# Varying a minibinder against a putative dihydroneopterin aldolase

A glutamate sits on a helix of this target, placing a negative charge near the greasy methionine and isoleucine of a neighbouring strand. The protein is a putative dihydroneopterin aldolase from Burkholderiaceae, and its partner here was a 63-residue minibinder.

Target sequence: MKPFEPLNAGGQGWRVVVDELIVMTRIGLYEHEHRAPQPVCIDASLRYRSTPHESNNGLIDYEAWCNRVSAYLEAKTHTRLLETLAVEVAALSFDEWPALDAITLTLHKPKIREGTKRLGLELDWRRADYDAWRMQAAAQQAATQ

Starting binder: NNDVLLHIDRIDGFDVEVWEAESGRFYGVVFDRGERIAHFAPSDKTQEKAVALSRAYIDWYKQ

Modelled complex:
Amino acid sequence: MKPFEPLNAGGQGWRVVVDELIVMTRIGLYEHEHRAPQPVCIDASLRYRSTPHESNNGLIDYEAWCNRVSAYLEAKTHTRLLETLAVEVAALSFDEWPALDAITLTLHKPKIREGTKRLGLELDWRRADYDAWRMQAAAQQAATQ
Amino acid sequence: NNDVLLHIDRIDGFDVEVWEAESGRFYGVVFDRGERIAHFAPSDKTQEKAVALSRAYIDWYKQ
């Protein structure tokens, strides 16, 4: 056992990578989009808070994460904006995976524009960003009551 | 890989494989003339839901 390890202080180098997760969800601003779900393609990077380990919530099971996100989005009612979906997926990720320190989510609807391969949005949050958003959202809800 | 292939449906010229994962959840895999075009996560509580989502994907894909 070394008394010091300068390279592995927190797990800052480890990420779970998910590319091209396809989810059917009701999304969009137009009336006809309420009638049927559409595919949304999700790319994700899930950064560990510390070096991955098998106990005490030290792992991000990426298969479980994909299944959880898919189940959530498939079951929810119609959403108007991709931004809303991104925030909701980030929120459930931080709430349910204690090992998660930061998330990057890219969401796009395939075939949205002729000549454009990808058009969507990206949310890049650390856990502190989610905590601040949650506090602001709670204050905003109270103000509209 | 302990997932079980339950059946294959032919929908509008596409093949849809319906699978049961170890979790007991279901999912579809959609093929266009042998090319896999969608592989859904095993998130569905019923086979019927997995088929319905695969069908919705095909309807969208054909547009």

All structures and binding outcomes here were computed, so read them as predictions and not as measurements.

In the starting model, the binder's loop from Phe40 to Asp44 reached that glutamate, Glu74, along with the target's Met24, Asn67, Ser70 and Ala71. The binder's helix ran from Glu74 and Met24 toward the target's Pro39, Pro110 and Lys111. Each round made one or two replacements in the template, meaning the best design so far.

## Round 1: S43T

The S43T change was predicted to help binding. In the binder's loop, Ser43 had rested against the target's Ser70 and Ala71 and hydrogen-bonded to Glu74. Threonine did the same, while the binder's Leu53 lost touch with the target's Met24. The contacts did not explain the gain, though threonine's branched side chain may have steadied the loop while keeping the hydroxyl. This variant became the template.

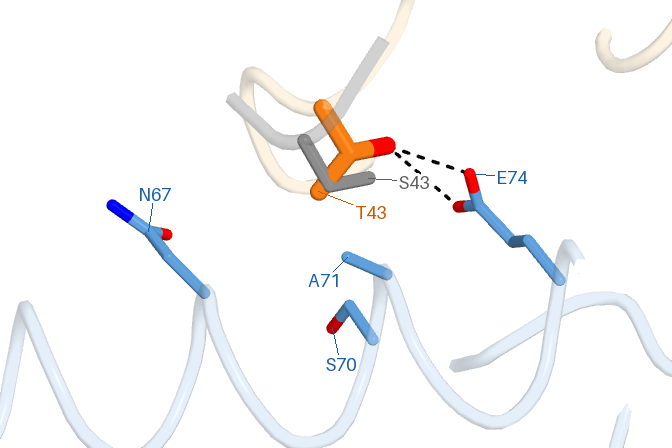
S43T beside the target's Asn67, Ser70, Ala71 and Glu74, with the old side chain in gray, the new one in orange and target residues in blue. The close-ups each come from a single predicted structure, whose polar contacts are dashed; the text follows the consensus of the predictions, so the two can differ.

## Round 2: T43Y and Y61R

The variant with T43Y and Y61R was predicted to be a far weaker binder than the template. Thr43 had sat against the target's helix, and the binder's Tyr61 had made a backbone hydrogen bond to the target's Lys111. The new variant could not be placed reliably. Tyrosine may have been too bulky for position 43, but the arginine could also have been responsible. Neither was kept.

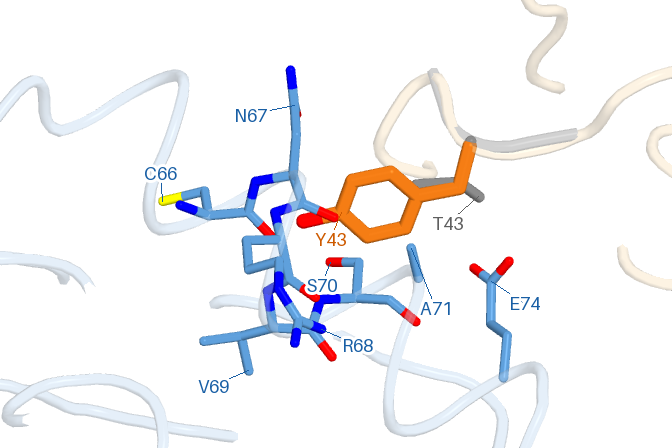
T43Y laid onto the earlier design's pose, with the target's Cys66 through Ala71 and Glu74.

## Round 3: D44K and L53K

Upon D44K and L53K, the complex was predicted to form more readily. The binder's Asp44 had held a negative charge near the target's Glu74, and Leu53, on the binder's helix, had simply leaned on that glutamate. Both lysines formed salt bridges with it, and Lys53 also lay against the target's Met24. Elsewhere, the binder's Thr43 gained packing against Glu74 and its Ala56 left the target's Pro37.

Lysine plausibly suited position 53 because its hydrocarbon stem can cover methionine while its tip pairs with glutamate. This round could not divide the credit, and both replacements entered the template.

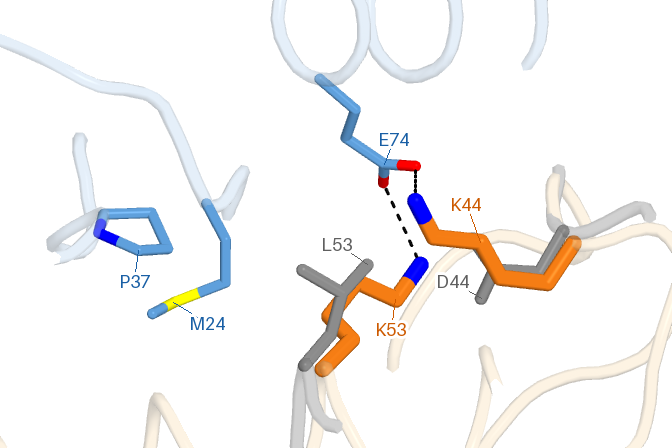
L53K and D44K with the target's Met24, Pro37 and Glu74.

## Round 4: T43S and K53I

Computed against the template, T43S with K53I came out negative for binding. Isoleucine still touched the target's Met24 and Glu74 but could not form the salt bridge. Serine kept the hydrogen bond to Glu74 but no longer packed against it. Either loss could have mattered, and serine had already trailed threonine in round 1. The template kept Thr43 and Lys53.

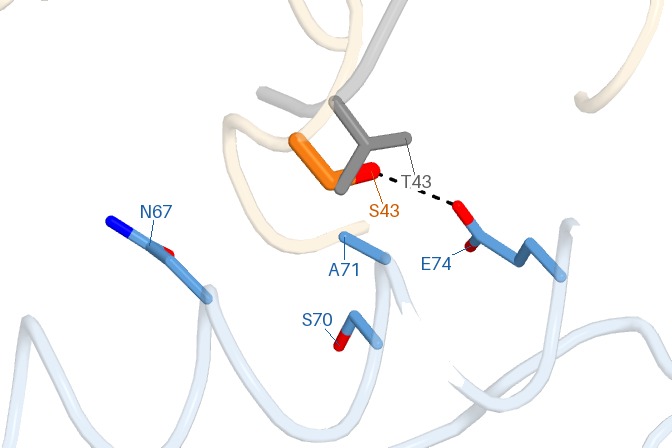
T43S with the target's Asn67, Ser70, Ala71 and Glu74.

## Round 5: A41G

Modelled next was A41G, and it appeared to impair binding severely. Ala41, in the binder's loop, had only grazed the target's Asn67 and Ser70. Glycine made no lasting contact, and the binder's Thr43 lost its packing against the target's Glu74. Those changes seemed small for such a penalty, so glycine may have made the loop too flexible. Alanine stayed.

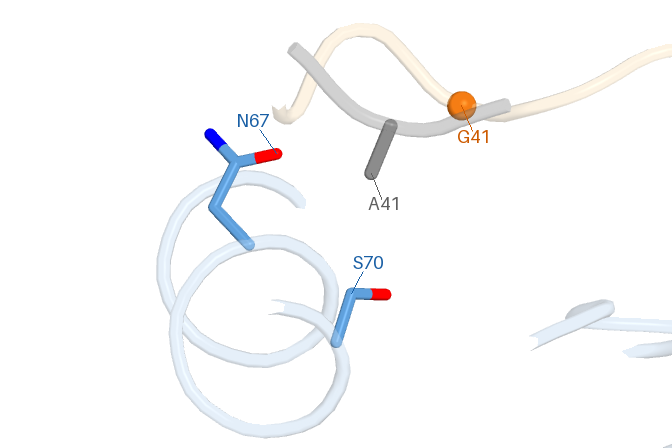
A41G with the target's Asn67 and Ser70.

## Round 6: A38V

The A38V change helped predicted binding. Ala38, on the binder's fourth strand, had made no stable contact with the target, and valine only brushed the target's Ile22. The binder as a whole shifted, however. Its Phe40 moved from the target's Met24 to Ile22, its Arg25 took over from Pro42 against the target's Asn67, and its Thr43 traded the target's Ala71 for Cys66.

The benefit probably came from this new seating more than from valine's own light contact. Val38 joined the template.

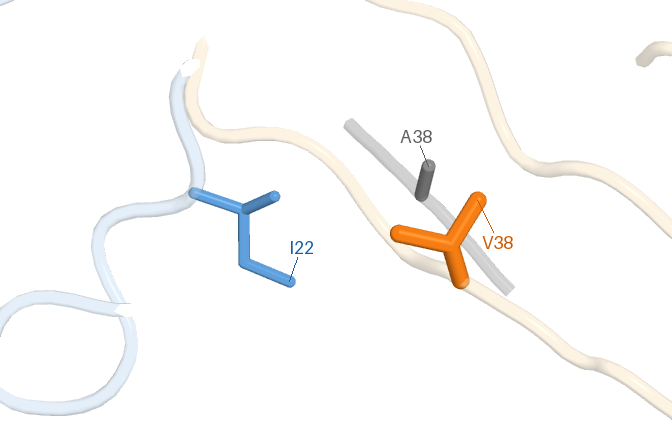
A38V with the target's Ile22.

## Round 7: W60Q

The W60Q variant was modelled as a much weaker binder than the template. Trp60, on the binder's helix, had covered the target's Gln38, Pro39 and Ile112, and with glutamine there, no dependable placement emerged. Proline and isoleucine offer a nonpolar surface suited to a broad ring, which a smaller, polar amide presumably could not replace. Trp60 was retained.

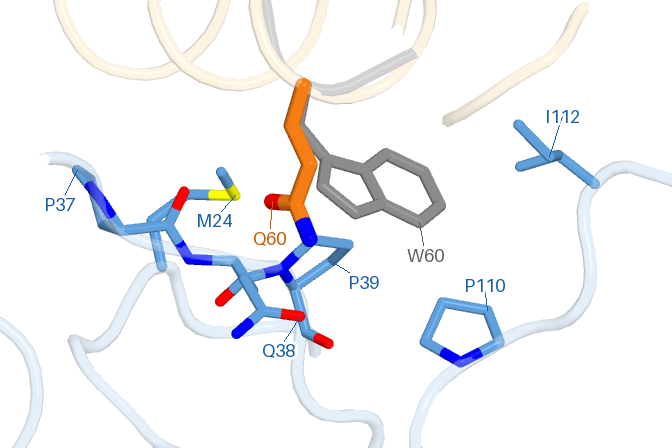
W60Q laid onto the earlier design's pose, near target residues including Gln38, Pro39 and Ile112.

## Round 8: K44M

Upon K44M, the modelled complex formed about as readily as before. The binder's Lys44 had made a salt bridge with the target's Glu74, which methionine scarcely reached. A hydrogen bond from the binder's Thr43 to the target's Ser70 also disappeared. The bridge thus seemed dispensable, perhaps because the binder's Lys53 still paired with the same glutamate. The template was unchanged.

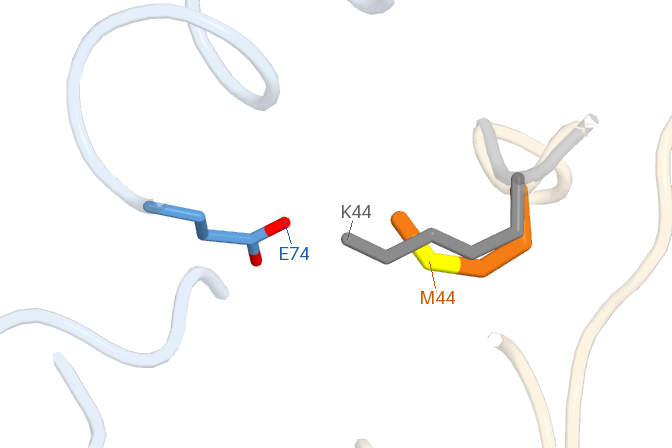
K44M with the target's Glu74.

## Round 9: S23Q

Compared with the template, S23Q gave a strongly negative computed outcome for binding. Ser23, in a binder loop, had lightly touched the target's Glu63. Glutamine found no consistent partner, and the binder's Thr43 came away from the target's Cys66. The loop may need a small residue to hold its shape, but the contacts alone did not explain so large a drop. Serine stayed.

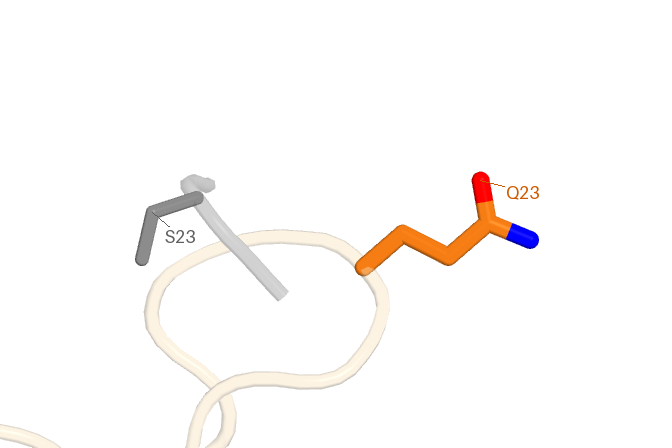
S23Q with the old binder laid onto the new pose and no target residue close enough to draw.

## Round 10: T43Q and W60L

This model combined T43Q and W60L, and the pair appeared to impair binding greatly. The binder's Thr43 had nestled against the target's Cys66, Asn67 and Ser70, hydrogen-bonding to the last, while Trp60 had covered the patch around the target's Pro39. The variant had no trustworthy pose. Losing the large ring was a plausible cause given round 7, although a longer residue at 43 may have contributed. Both were dropped.

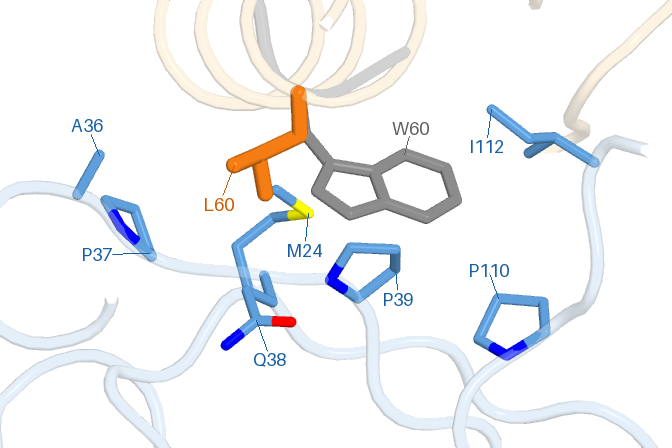
W60L laid onto the earlier design's pose, near target residues including Gln38, Pro39 and Ile112.

## Round 11: R25L and F40M

Together, R25L and F40M were predicted to hurt binding badly. On the binder's third strand, leucine lost the contact Arg25 had made with the target's Asn67. In the loop, Met40 settled on the target's Met24, whereas Phe40 had used Ile22.

The binder shifted, returning its Pro42 to the target's Asn67 and its Thr43 to Ala71, at the cost of threonine's contacts with Cys66 and Asn67 and its bond to Ser70. This resembled a partial reversal of round 6, though neither replacement could be blamed alone. The template stood.

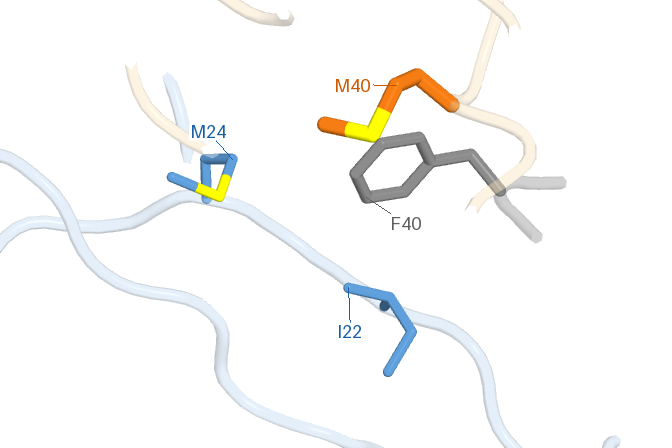
F40M with the target's Ile22 and Met24.

## Round 12: H7R and K44D

The variant with H7R and K44D was about level with the template in predicted binding. Position 7, on the binder's first strand, did not engage the target with either residue. Asp44 replaced the salt bridge to the target's Glu74 with a nearby like charge. The binder also lost hydrogen bonds to the target's Ser70 and Ile22 backbone, while its Val38 and Phe40 gained packing against Ile22 and Met24, respectively.

These changes may have offset one another, and as in round 8, a positive charge at 44 looked optional. Neither replacement was adopted.

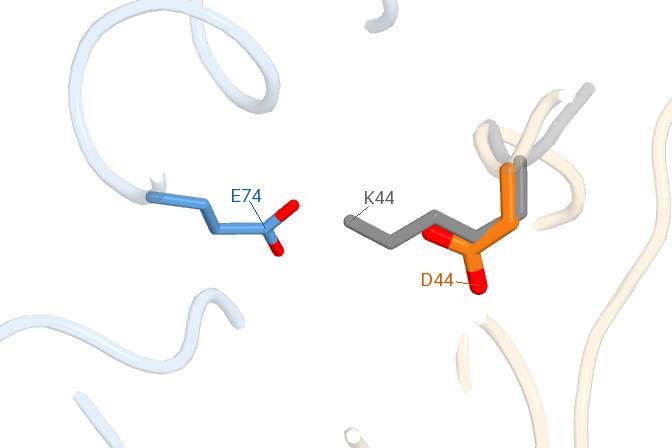
K44D with the target's Glu74.

## Round 13: R25E and W60Y

Upon R25E and W60Y, the complex was expected to form far less readily. Glutamate gave up arginine's contact with the target's Asn67. Tyrosine still covered the target's Gln38 and Pro39, but exchanged Ile112 for Pro110 and hydrogen-bonded to that proline's backbone. The binder moved, taking its Phe40 from the target's Ile22 to Met24 and its Thr43 off the target's Cys66 and Asn67.

An aromatic ring and a new hydrogen bond were evidently not enough for this pair, whose separate effects remained unknown. Both were discarded.

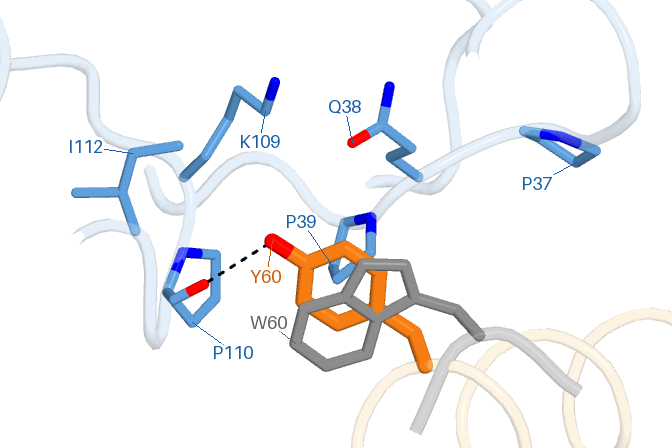
W60Y with target residues including Gln38, Pro39, Pro110 and Ile112.

## Round 14: Y61D

Computed against the template, Y61D was negative for binding. Tyr61, near the end of the binder's helix, had lain against the target's Ile112. Aspartate instead made a salt bridge and a backbone hydrogen bond with the target's Lys111. The binder's Trp60 also lost Ile112, and its Thr43 lost the bond to the target's Ser70. Covering the isoleucine was probably worth more than a charge pair that must compete with water. Tyr61 remained.

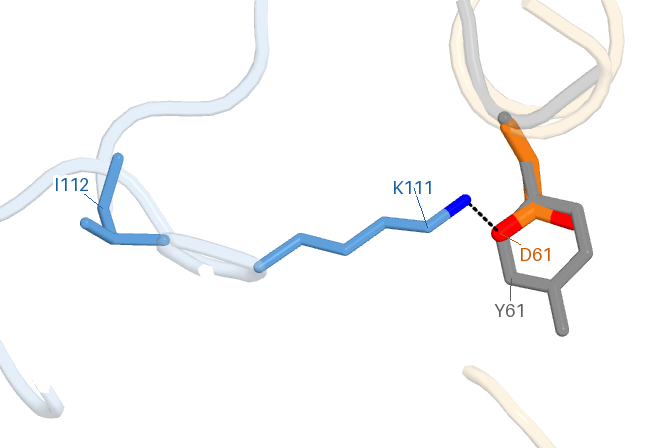
Y61D with the target's Lys111 and Ile112.

## Round 15: F40N and A56T

Modelled here were F40N and A56T, which appeared to weaken binding sharply. Where Phe40 had rested on the target's Ile22, asparagine touched Leu21 and made hydrogen bonds with the backbone of Asp19 and Ile22. On the binder's helix, Thr56 pressed against the target's Met24, which alanine had only skimmed.

The pose changed and other contacts appeared, but the binder's Arg25 and Thr43 both left the target's Asn67, and Thr43 also left Cys66. The gains along the target's strand apparently did not repay the losses on its helix. Neither replacement was tested alone or carried forward.

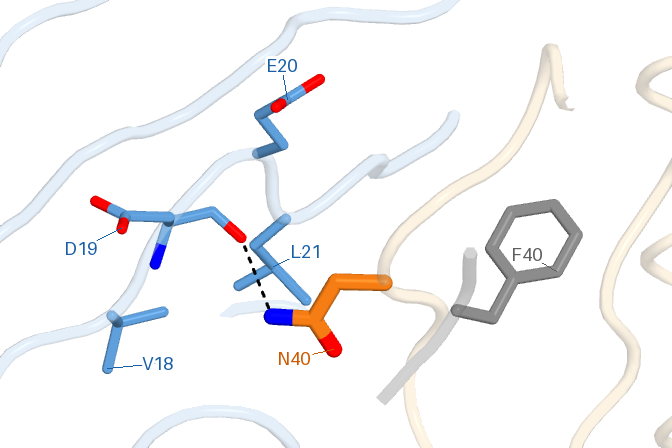
F40N with the old binder laid onto the new pose, beside the target's Val18, Asp19, Glu20 and Leu21.

## Round 16: R36K

The R36K change hurt predicted binding. Neither residue at this spot on the binder's fourth strand held a contact with the target, and the charge was conserved. Even so, the binder's Thr43 lost its bond to the target's Ser70, and its Trp60 slipped off the target's Ile112. The effect was presumably indirect, by a route the contacts did not reveal. Arg36 stayed.

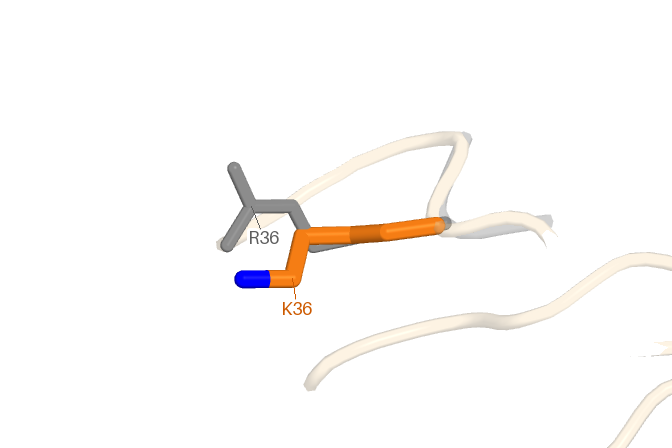
R36K, with no target residue near enough to be drawn.

## Round 17: K44R

The K44R variant was predicted to bind far more weakly than the template. Arginine kept lysine's salt bridge to the target's Glu74 and added a hydrogen bond to Ser70. The binder shifted, gaining contacts with the target's Leu21, Ile22 and Glu63, while its Arg25 lost the target's Asn67 and its Thr43 lost both Cys66 and Asn67.

Since methionine and aspartate had been tolerated here, charge was an unlikely cause. Arginine's broad, hydrogen-bonding tip may have drawn the loop into a poorer seating. Lys44 was kept.

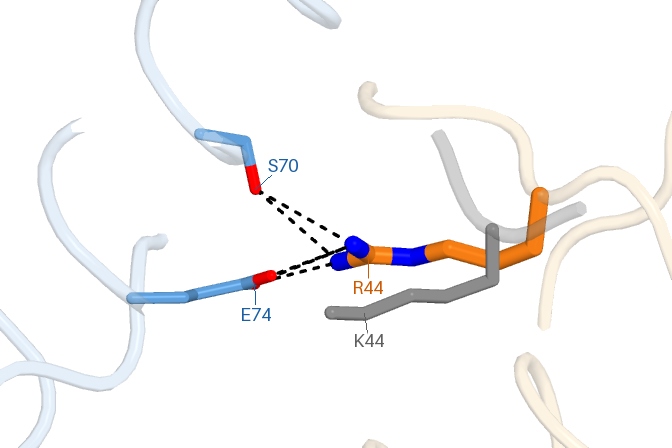
K44R with the target's Ser70 and Glu74.

## The final design

The best design was the template from round 6, carrying A38V, S43T, D44K and L53K. Its predicted binding was far better than the start's, and its interface was modelled with confidence.

Final binder: NNDVLLHIDRIDGFDVEVWEAESGRFYGVVFDRGERIVHFAPTKKTQEKAVAKSRAYIDWYKQ

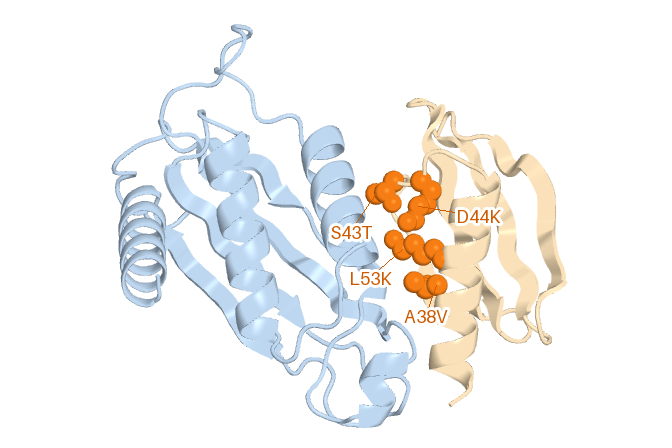
The final complex, with the target in pale blue, the binder in pale orange and side chains that differ from the start as orange spheres.

## What this target wants from a binder

On the binder's helix, the predictions favored lysine at 53, which paired with the target's Glu74, lay against Met24 and hydrogen-bonded to the Ile22 backbone. They also favored large aromatic residues at 60 and 61, with tryptophan over the target's Gln38, Pro39 and Ile112, and tyrosine against Ile112. The binder's Tyr57 covered the target's Met24 and Pro39 but was never varied.

In the binder's loop, the models preferred a compact threonine at 43 against the target's Cys66, Asn67 and Ser70, a seating that arrived with valine at 38. The binder's Arg25 and Phe40 met the target's Asn67 and Ile22 in that pose, though both were only changed alongside other residues. Position 44 accepted lysine, methionine or, in a double replacement, aspartate.

The predictions argued against glycine at 41, glutamine at 23 or 60, arginine at 44, aspartate at 61 and lysine at 36. Extra hydrogen bonds did not rescue variants that pulled the binder off the target's Cys66 and Asn67 or uncovered its Ile112.